Changing a nanobody against a Hyphomicrobiales Hpt domain

The surface this nanobody covered was a largely hydrophobic patch formed by neighbouring helices and an adjoining loop, on an Hpt domain-containing protein from Hyphomicrobiales. All structures and binding outcomes here were predicted by computer, and none was measured in an assay.

Target sequence: MASAAVLEIEDHMNPHAVQPQASGRPVDLVHLSRFTLGDDKLQREVLQLFRVQANLFLERLESAGDVTKWHEAAHTIKGSARGIGAWSVAKAAEGAEQLNGPASQRAAEALDALRSAVCDATKYIDRLLAEH

Starting nanobody: QVQLVESGGGLVQPGGRLRLSCAASGFTFSRSNMQWYRQSPGTERELVAAISSDGGRIDYGDSVKGRFTISRDNAKTTVYLEMNSLKPEDTATYYCSAFVQIYIYWGRGTQVTVSS

The predicted pose of the binder on its target:
Amino acid sequence: MASAAVLEIEDHMNPHAVQPQASGRPVDLVHLSRFTLGDDKLQREVLQLFRVQANLFLERLESAGDVTKWHEAAHTIKGSARGIGAWSVAKAAEGAEQLNGPASQRAAEALDALRSAVCDATKYIDRLLAEH
Amino acid sequence: QVQLVESGGGLVQPGGRLRLSCAASGFTFSRSNMQWYRQSPGTERELVAAISSDGGRIDYGDSVKGRFTISRDNAKTTVYLEMNSLKPEDTATYYCSAFVQIYIYWGRGTQVTVSS
Repeated sequence: MASAAVLEIEDHMNPHAVQPQASGRPVDLVHLSRFTLGDDKLQREVLQLFRVQANLFLERLESAGDVTKWHEAAHTIKGSARGIGAWSVAKAAEGAEQLNGPASQRAAEALDALRSAVCDATKYIDRLLAEH
Repeated sequence: QVQLVESGGGLVQPGGRLRLSCAASGFTFSRSNMQWYRQSPGTERELVAAISSDGGRIDYGDSVKGRFTISRDNAKTTVYLEMNSLKPEDTATYYCSAFVQIYIYWGRGTQVTVSS
């Protein structure tokens, strides 16, 4: 019933490797707190700005007519995502950035991955901003 | 345009000291939190120290607490890192960074080498 191979992989420890953090959160708040230094007003402001900017540049990526516009939009999303600790968004944006523009065979796949990551991050941000 | 220029790195013996400076321009320094990061070959950048815009909140990486001191001078738009009791494992490129709006800006880095 349960797979022993899955448990064996989970039990493997490399004493020279950094242990993975148990986190499924779309925004790494530990990372962000290092820059905001516990300033809740600043944190809210930065998260709101990321939400607006990530969606704006996702739209620009979707409508990019050439490699230059494609790269610029992907690069901007990657930079802002790394800033706040949205690592999945940053990884998806990097994947799109490496393509040779909107005509690339994998452009649709890259857009889907990025759209999904941005959606997850913005939903998480919306929950954070709604909390007391 | 944002500029961050680090200086003060060099070669020192274990137990030595150095003072790094980061001259900043192109943004409202007095409203920005500032950080020092470091990176050794084959590793990710790690936080060394961070200081809030008014200097009232400070954070250090665990490996440097008690040995390093971050400070800032808003009139000179400069952030400092005083490094004491240096160890070989402190050998790295040290980067100044600023979080301006949504982006992290990085200096070019200054090399610190701690060796006999």

Numbering runs sequentially along each chain, with no antibody scheme. At the start, the nanobody's N33, Q35, Y37, F99 and I104 surrounded target F35, while its N33, A50 and R57 met target L37 in the loop. Its CDR3 also lay across target V46, L49, Q53, G79, S80 and G83. Changes always refer to the nanobody, and each round was compared with the current lead, initially the starting design.

Round 1. With Q101M made in CDR3, predicted recognition of the target continued essentially unaltered. Glutamine only grazed target V46 and L49, and methionine did the same, so the greasier side chain apparently found little to bury. The change was not kept.

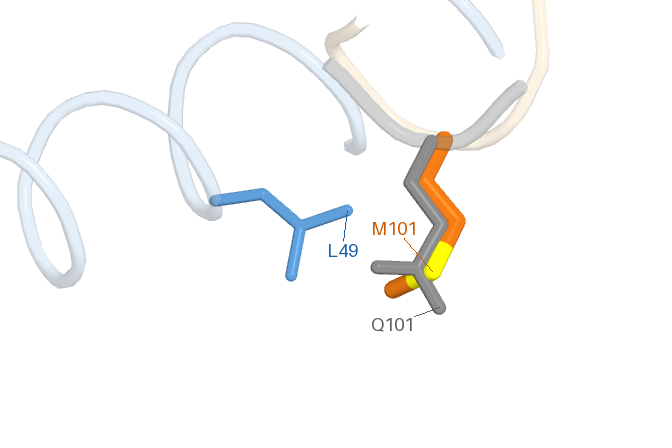
Q101M beside target L49, with the old side chain gray, the new one orange and the target's residues blue. Each close-up shows one of several predicted models, with close polar atoms joined by dashes; some don't hold up in repeat predictions, and the text doesn't count them.

Round 2. Change: N33H+F99Y+I102V. Effect on the predicted hold on the target: looser. In CDR1, N33 had hydrogen-bonded to the backbone of target F35 and touched L37. In CDR3, F99 had rested on target F35 and V46, and I102 on target L49 and S80. The variant could not be placed reliably, and no single change could be blamed. All were dropped.

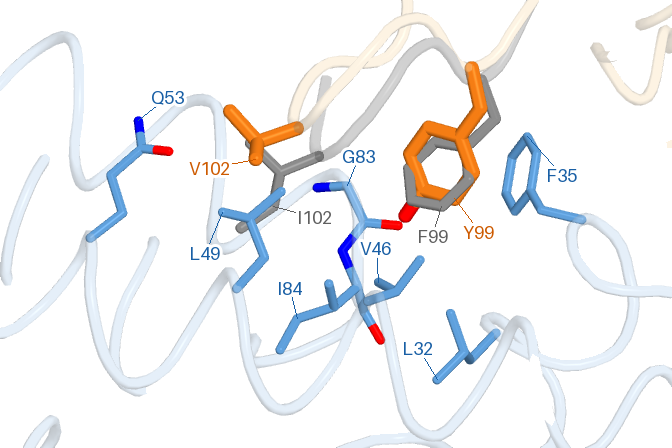
I102V and F99Y laid onto the earlier pose, near target F35, V46 and L49.

Round 3. What S52W did, basically, was reduce predicted binding sharply. This CDR2 serine had just brushed target L37, and with tryptophan there was no trustworthy arrangement of the complex. The large ring may not have fitted beside the target loop. Serine stayed.

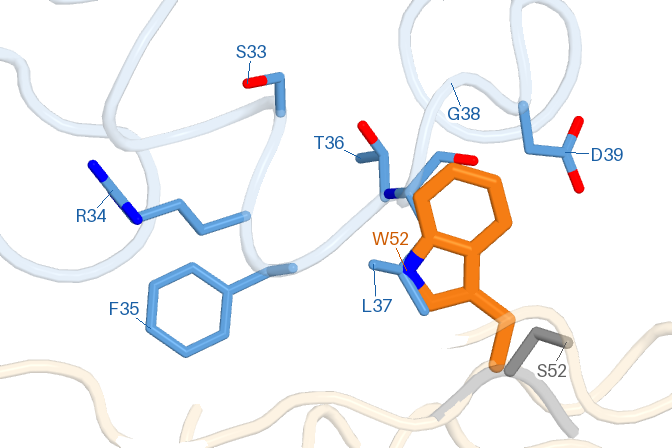
S52W laid onto the earlier pose, by target T36, L37 and G38.

Round 4. Once I102T was made, predicted recognition improved. Isoleucine had lain against target L49 and S80. Threonine kept L49, reached target F50 and I84, and hydrogen-bonded to target Q53 and S80. Its methyl and hydroxyl groups plausibly suited a site that mixes greasy and polar residues. Elsewhere, the nanobody's R57 picked up target D39 and its Q101 settled against target L49. This became the current lead.

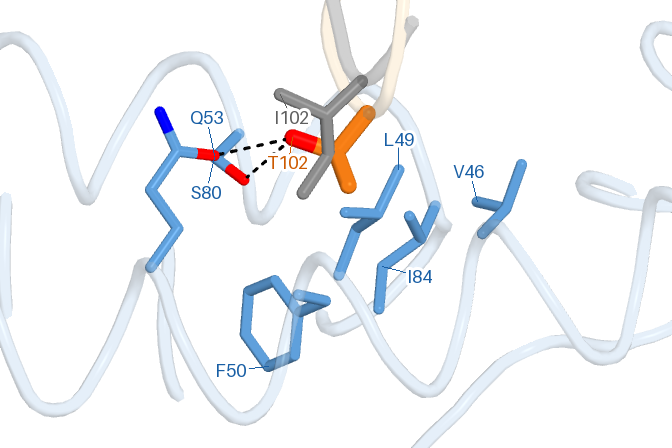
I102T among target L49, F50, Q53, S80 and I84.

Round 5. Change: R57K, in CDR2. Effect on the modelled hold: neither tighter nor looser. Arginine had hydrogen-bonded to the backbone of target L37 and G38 and leaned on L37 and D39. Lysine only leaned on L37, which suggested that the other contacts added little or were compensated for. The current lead stood.

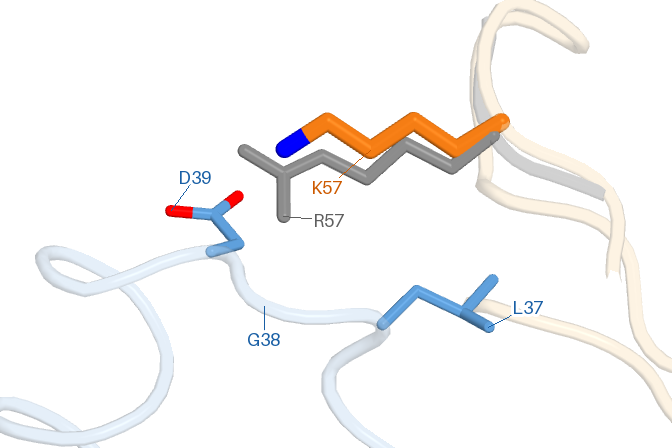
R57K next to target L37, G38 and D39.

Round 6. What S52N did was leave predicted binding about as it was. The nanobody shifted on the target, but asparagine, like serine, only skimmed target L37. This position seemed to accept a modest polar side chain without profiting from it, and the change was set aside.

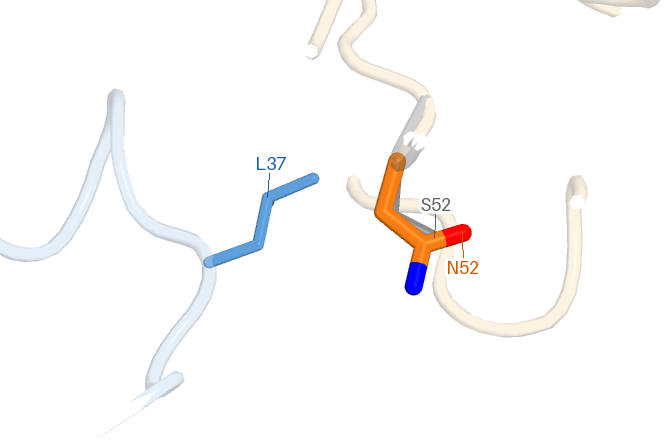
S52N beside target L37.

Round 7. When F99Y was made alone, computed recognition stayed much the same. Phenylalanine had contacted target F35 and V46. In a shifted pose, tyrosine kept F35, gave up V46 and met target G83, hydrogen-bonding to its backbone. The gain and loss may have cancelled. F99 was retained.

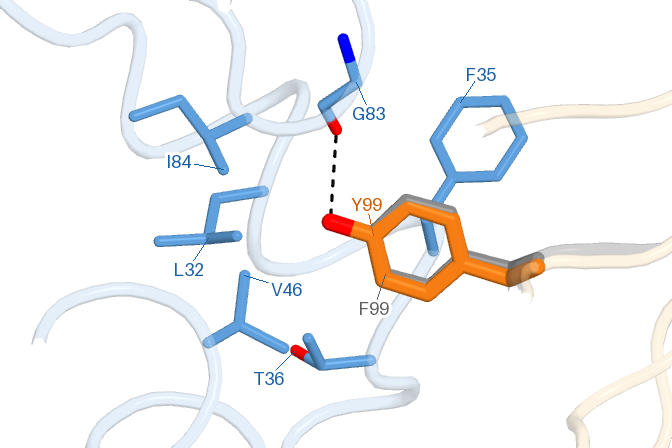
F99Y near target F35, V46 and G83.

Round 8. Change: N33Q+I51L+F99T. Effect on the predicted hold: much looser. N33 had bonded to the backbone of target F35, I51 in CDR2 had been at the fringe of target L37, and F99 had covered target F35 and V46. No dependable binding geometry emerged. A longer amide could have misplaced the bond, and threonine could have left a hydrophobic gap, but neither was tested alone. None was kept.

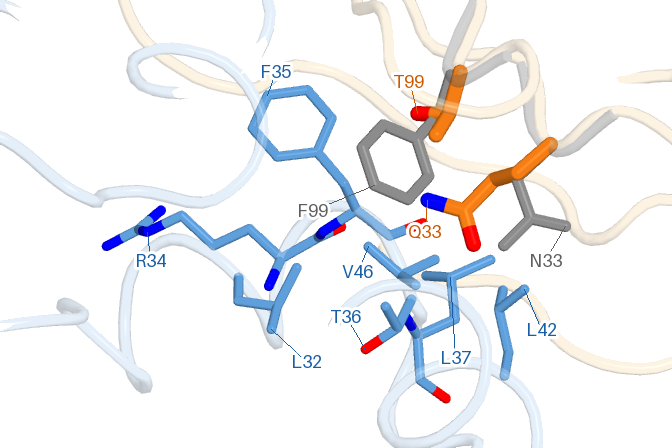
N33Q and F99T laid onto the earlier pose, near target F35, L37 and V46.

Round 9. What Y103F did, basically, was boost predicted binding. Both rings lay over target G79 and S80, where glycine's lack of a side chain lets a ring approach the helix closely, so the contacts alone did not explain the gain. Y103 had hydrogen-bonded to target Q53 in the starting design but no longer did, and shedding an idle hydroxyl may have helped. The current lead now carried I102T+Y103F.

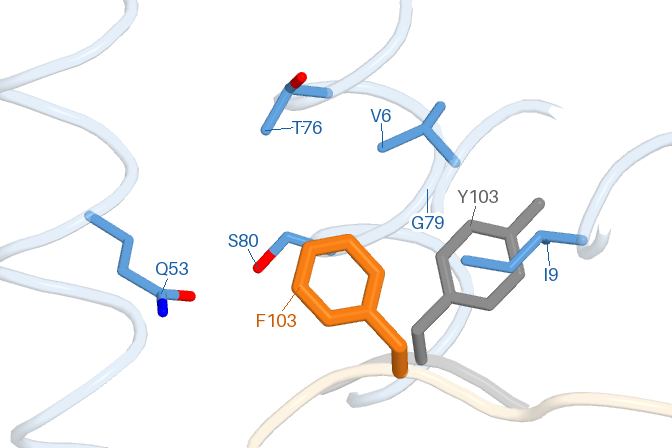
Y103F by target Q53, G79 and S80.

Round 10. With R57K+Q101L+T102M made, predicted recognition deteriorated. K57 kept only the backbone bond to target L37, and L101 touched target L49 as glutamine had. M102 lay against target L49, F50, Q53 and S80, but lost I84 and threonine's hydrogen bonds. That loss was a reasonable suspect, though the combination could not prove it. The set was discarded.

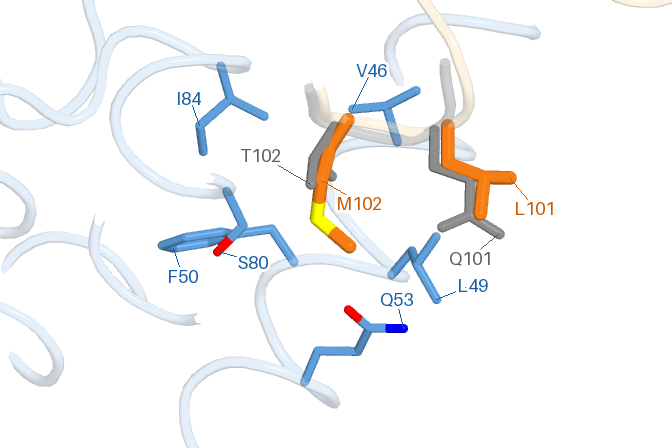
T102M and Q101L near target L49, F50, Q53 and S80.

Round 11. Change: Q101K. Effect on the computed hold: no real difference. Lysine rested on target L49 just as glutamine had, and the nanobody's F103 gained contact with target Q53. Probably the carbon stem did the touching at position 101, leaving the tip's chemistry unimportant. Q101 remained.

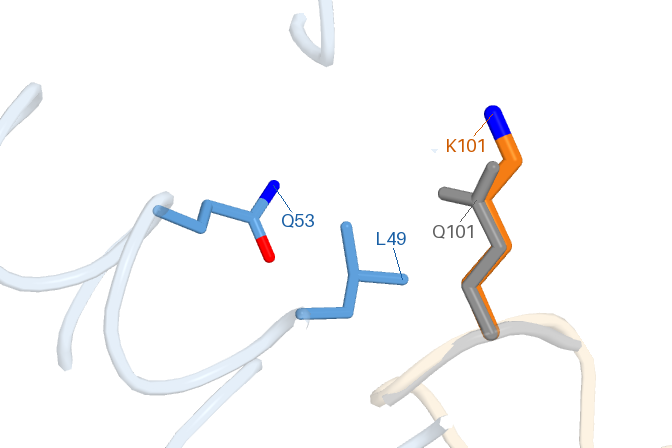
Q101K alongside target L49 and Q53.

Round 12. What I104T did was cut predicted binding heavily. This CDR3 isoleucine had spanned target F35 and G83, whereas threonine reached only F35. Being shorter and more polar, it presumably left that hydrophobic space underfilled, and its hydroxyl found no target partner. Isoleucine was kept.

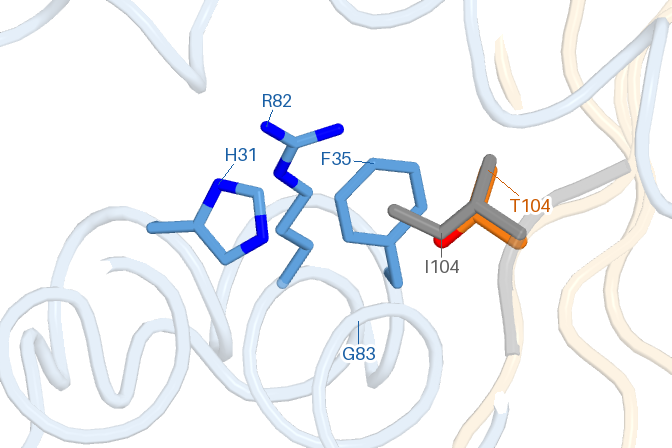
I104T near target F35 and G83.

Round 13. After D59E was made in CDR2, predicted recognition declined. Aspartate had hardly reached target L37, while the longer glutamate pressed against it. More contact was no benefit here, perhaps because it brought a charged group up to a greasy side chain. D59 stayed.

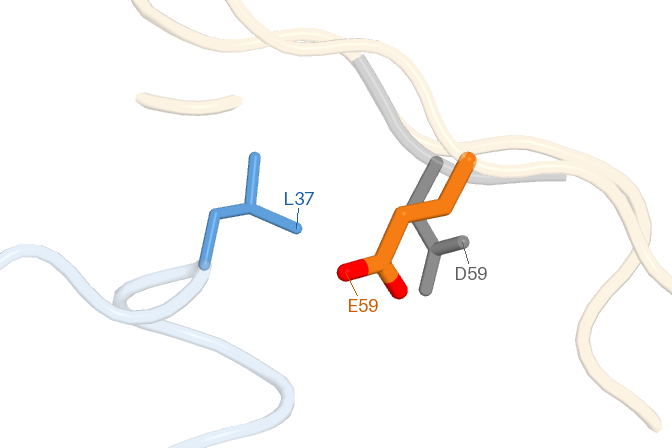
D59E beside target L37.

Round 14. Change: T102V. Effect on the predicted hold: far looser. Valine is nearly threonine's shape, with a methyl in place of the hydroxyl. It still touched target L49, F50, S80 and I84, and even added V46, but the hydrogen bonds to target Q53 and S80 vanished and the pose moved. This was the clearest sign that the hydroxyl mattered, and T102 was retained.

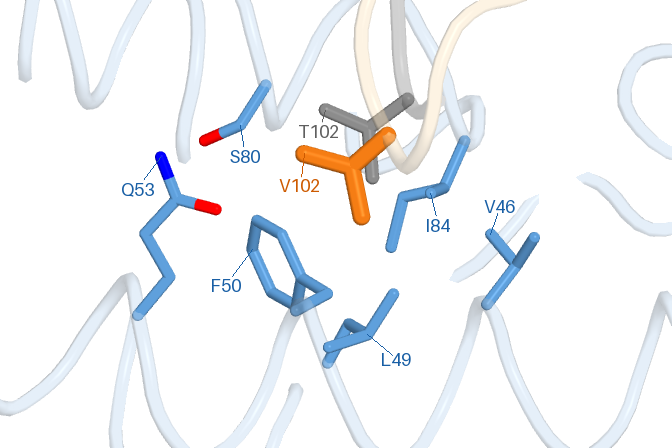
T102V among target V46, L49, F50, Q53, S80 and I84.

Round 15. What R57K+F99M+V100I did, basically, was strengthen predicted binding. M99 kept phenylalanine's contacts with target F35 and V46 and added L32 and G83, as a flexible chain might in an uneven hollow. K57 still touched target L37 and bonded to its backbone, but let go of G38 and D39. Position 100 in CDR3 had no consistent target contact before or after, while the nanobody's framework L47 newly met target R34. M99 was a plausible contributor, but it was never isolated. All three changes entered the current lead.

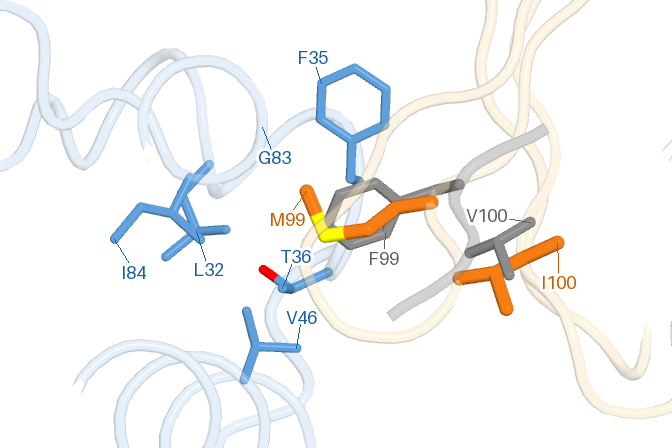
F99M and V100I, with target L32, F35, V46 and G83.

Round 16. With I104F made, predicted recognition deteriorated badly. Isoleucine had fitted against target F35 and G83, and the phenylalanine variant could not be positioned with any certainty. The rigid ring was possibly too bulky. Together with round 12, this suggested that both size and hydrophobicity counted here. The change was rejected.

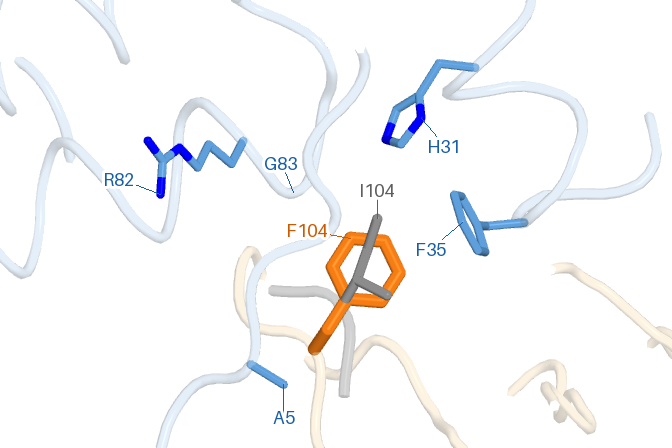
I104F laid onto the earlier pose, near target H31, F35 and G83.

The best design overall came from round 15 and carried R57K+F99M+V100I+I102T+Y103F. It was predicted to bind far better than the start, with a confidently modelled interface.

Final nanobody: QVQLVESGGGLVQPGGRLRLSCAASGFTFSRSNMQWYRQSPGTERELVAAISSDGGKIDYGDSVKGRFTISRDNAKTTVYLEMNSLKPEDTATYYCSAMIQTFIYWGRGTQVTVSS

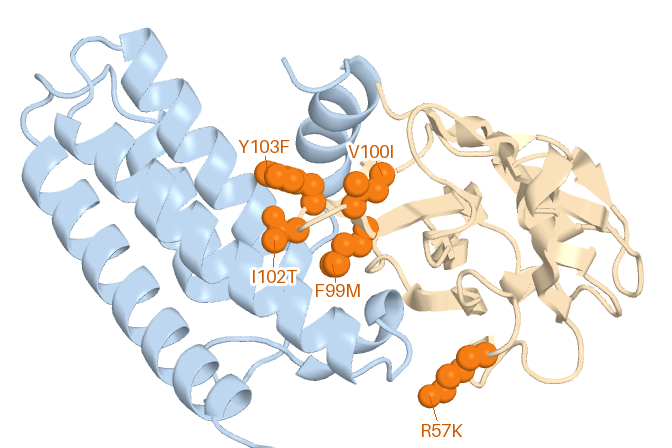
The whole final complex, with the target pale blue, the nanobody pale orange and the side chains that differ from the start as orange spheres.

For this target, the predictions favor close hydrophobic cover around its F35, with isoleucine at nanobody position 104 and a sizeable residue at 99, where methionine featured in the best design and the aromatics were workable. They favor threonine at nanobody position 102, bonding to target Q53 and S80 while touching the greasy residues nearby, and phenylalanine at 103 over target G79 and S80. The nanobody's N33 bonded to the backbone of target F35 and seems worth keeping, although it was only changed in combinations. Its Q35, Y37 and A50 also lined the interface but were never varied. Nanobody position 57 accepted arginine or lysine beside target L37, and 101 tolerated several long side chains. On the nanobody, the predictions argue against losing the hydroxyl at 102, putting threonine or phenylalanine at 104, and bringing tryptophan at 52 or glutamate at 59 up to the target's loop.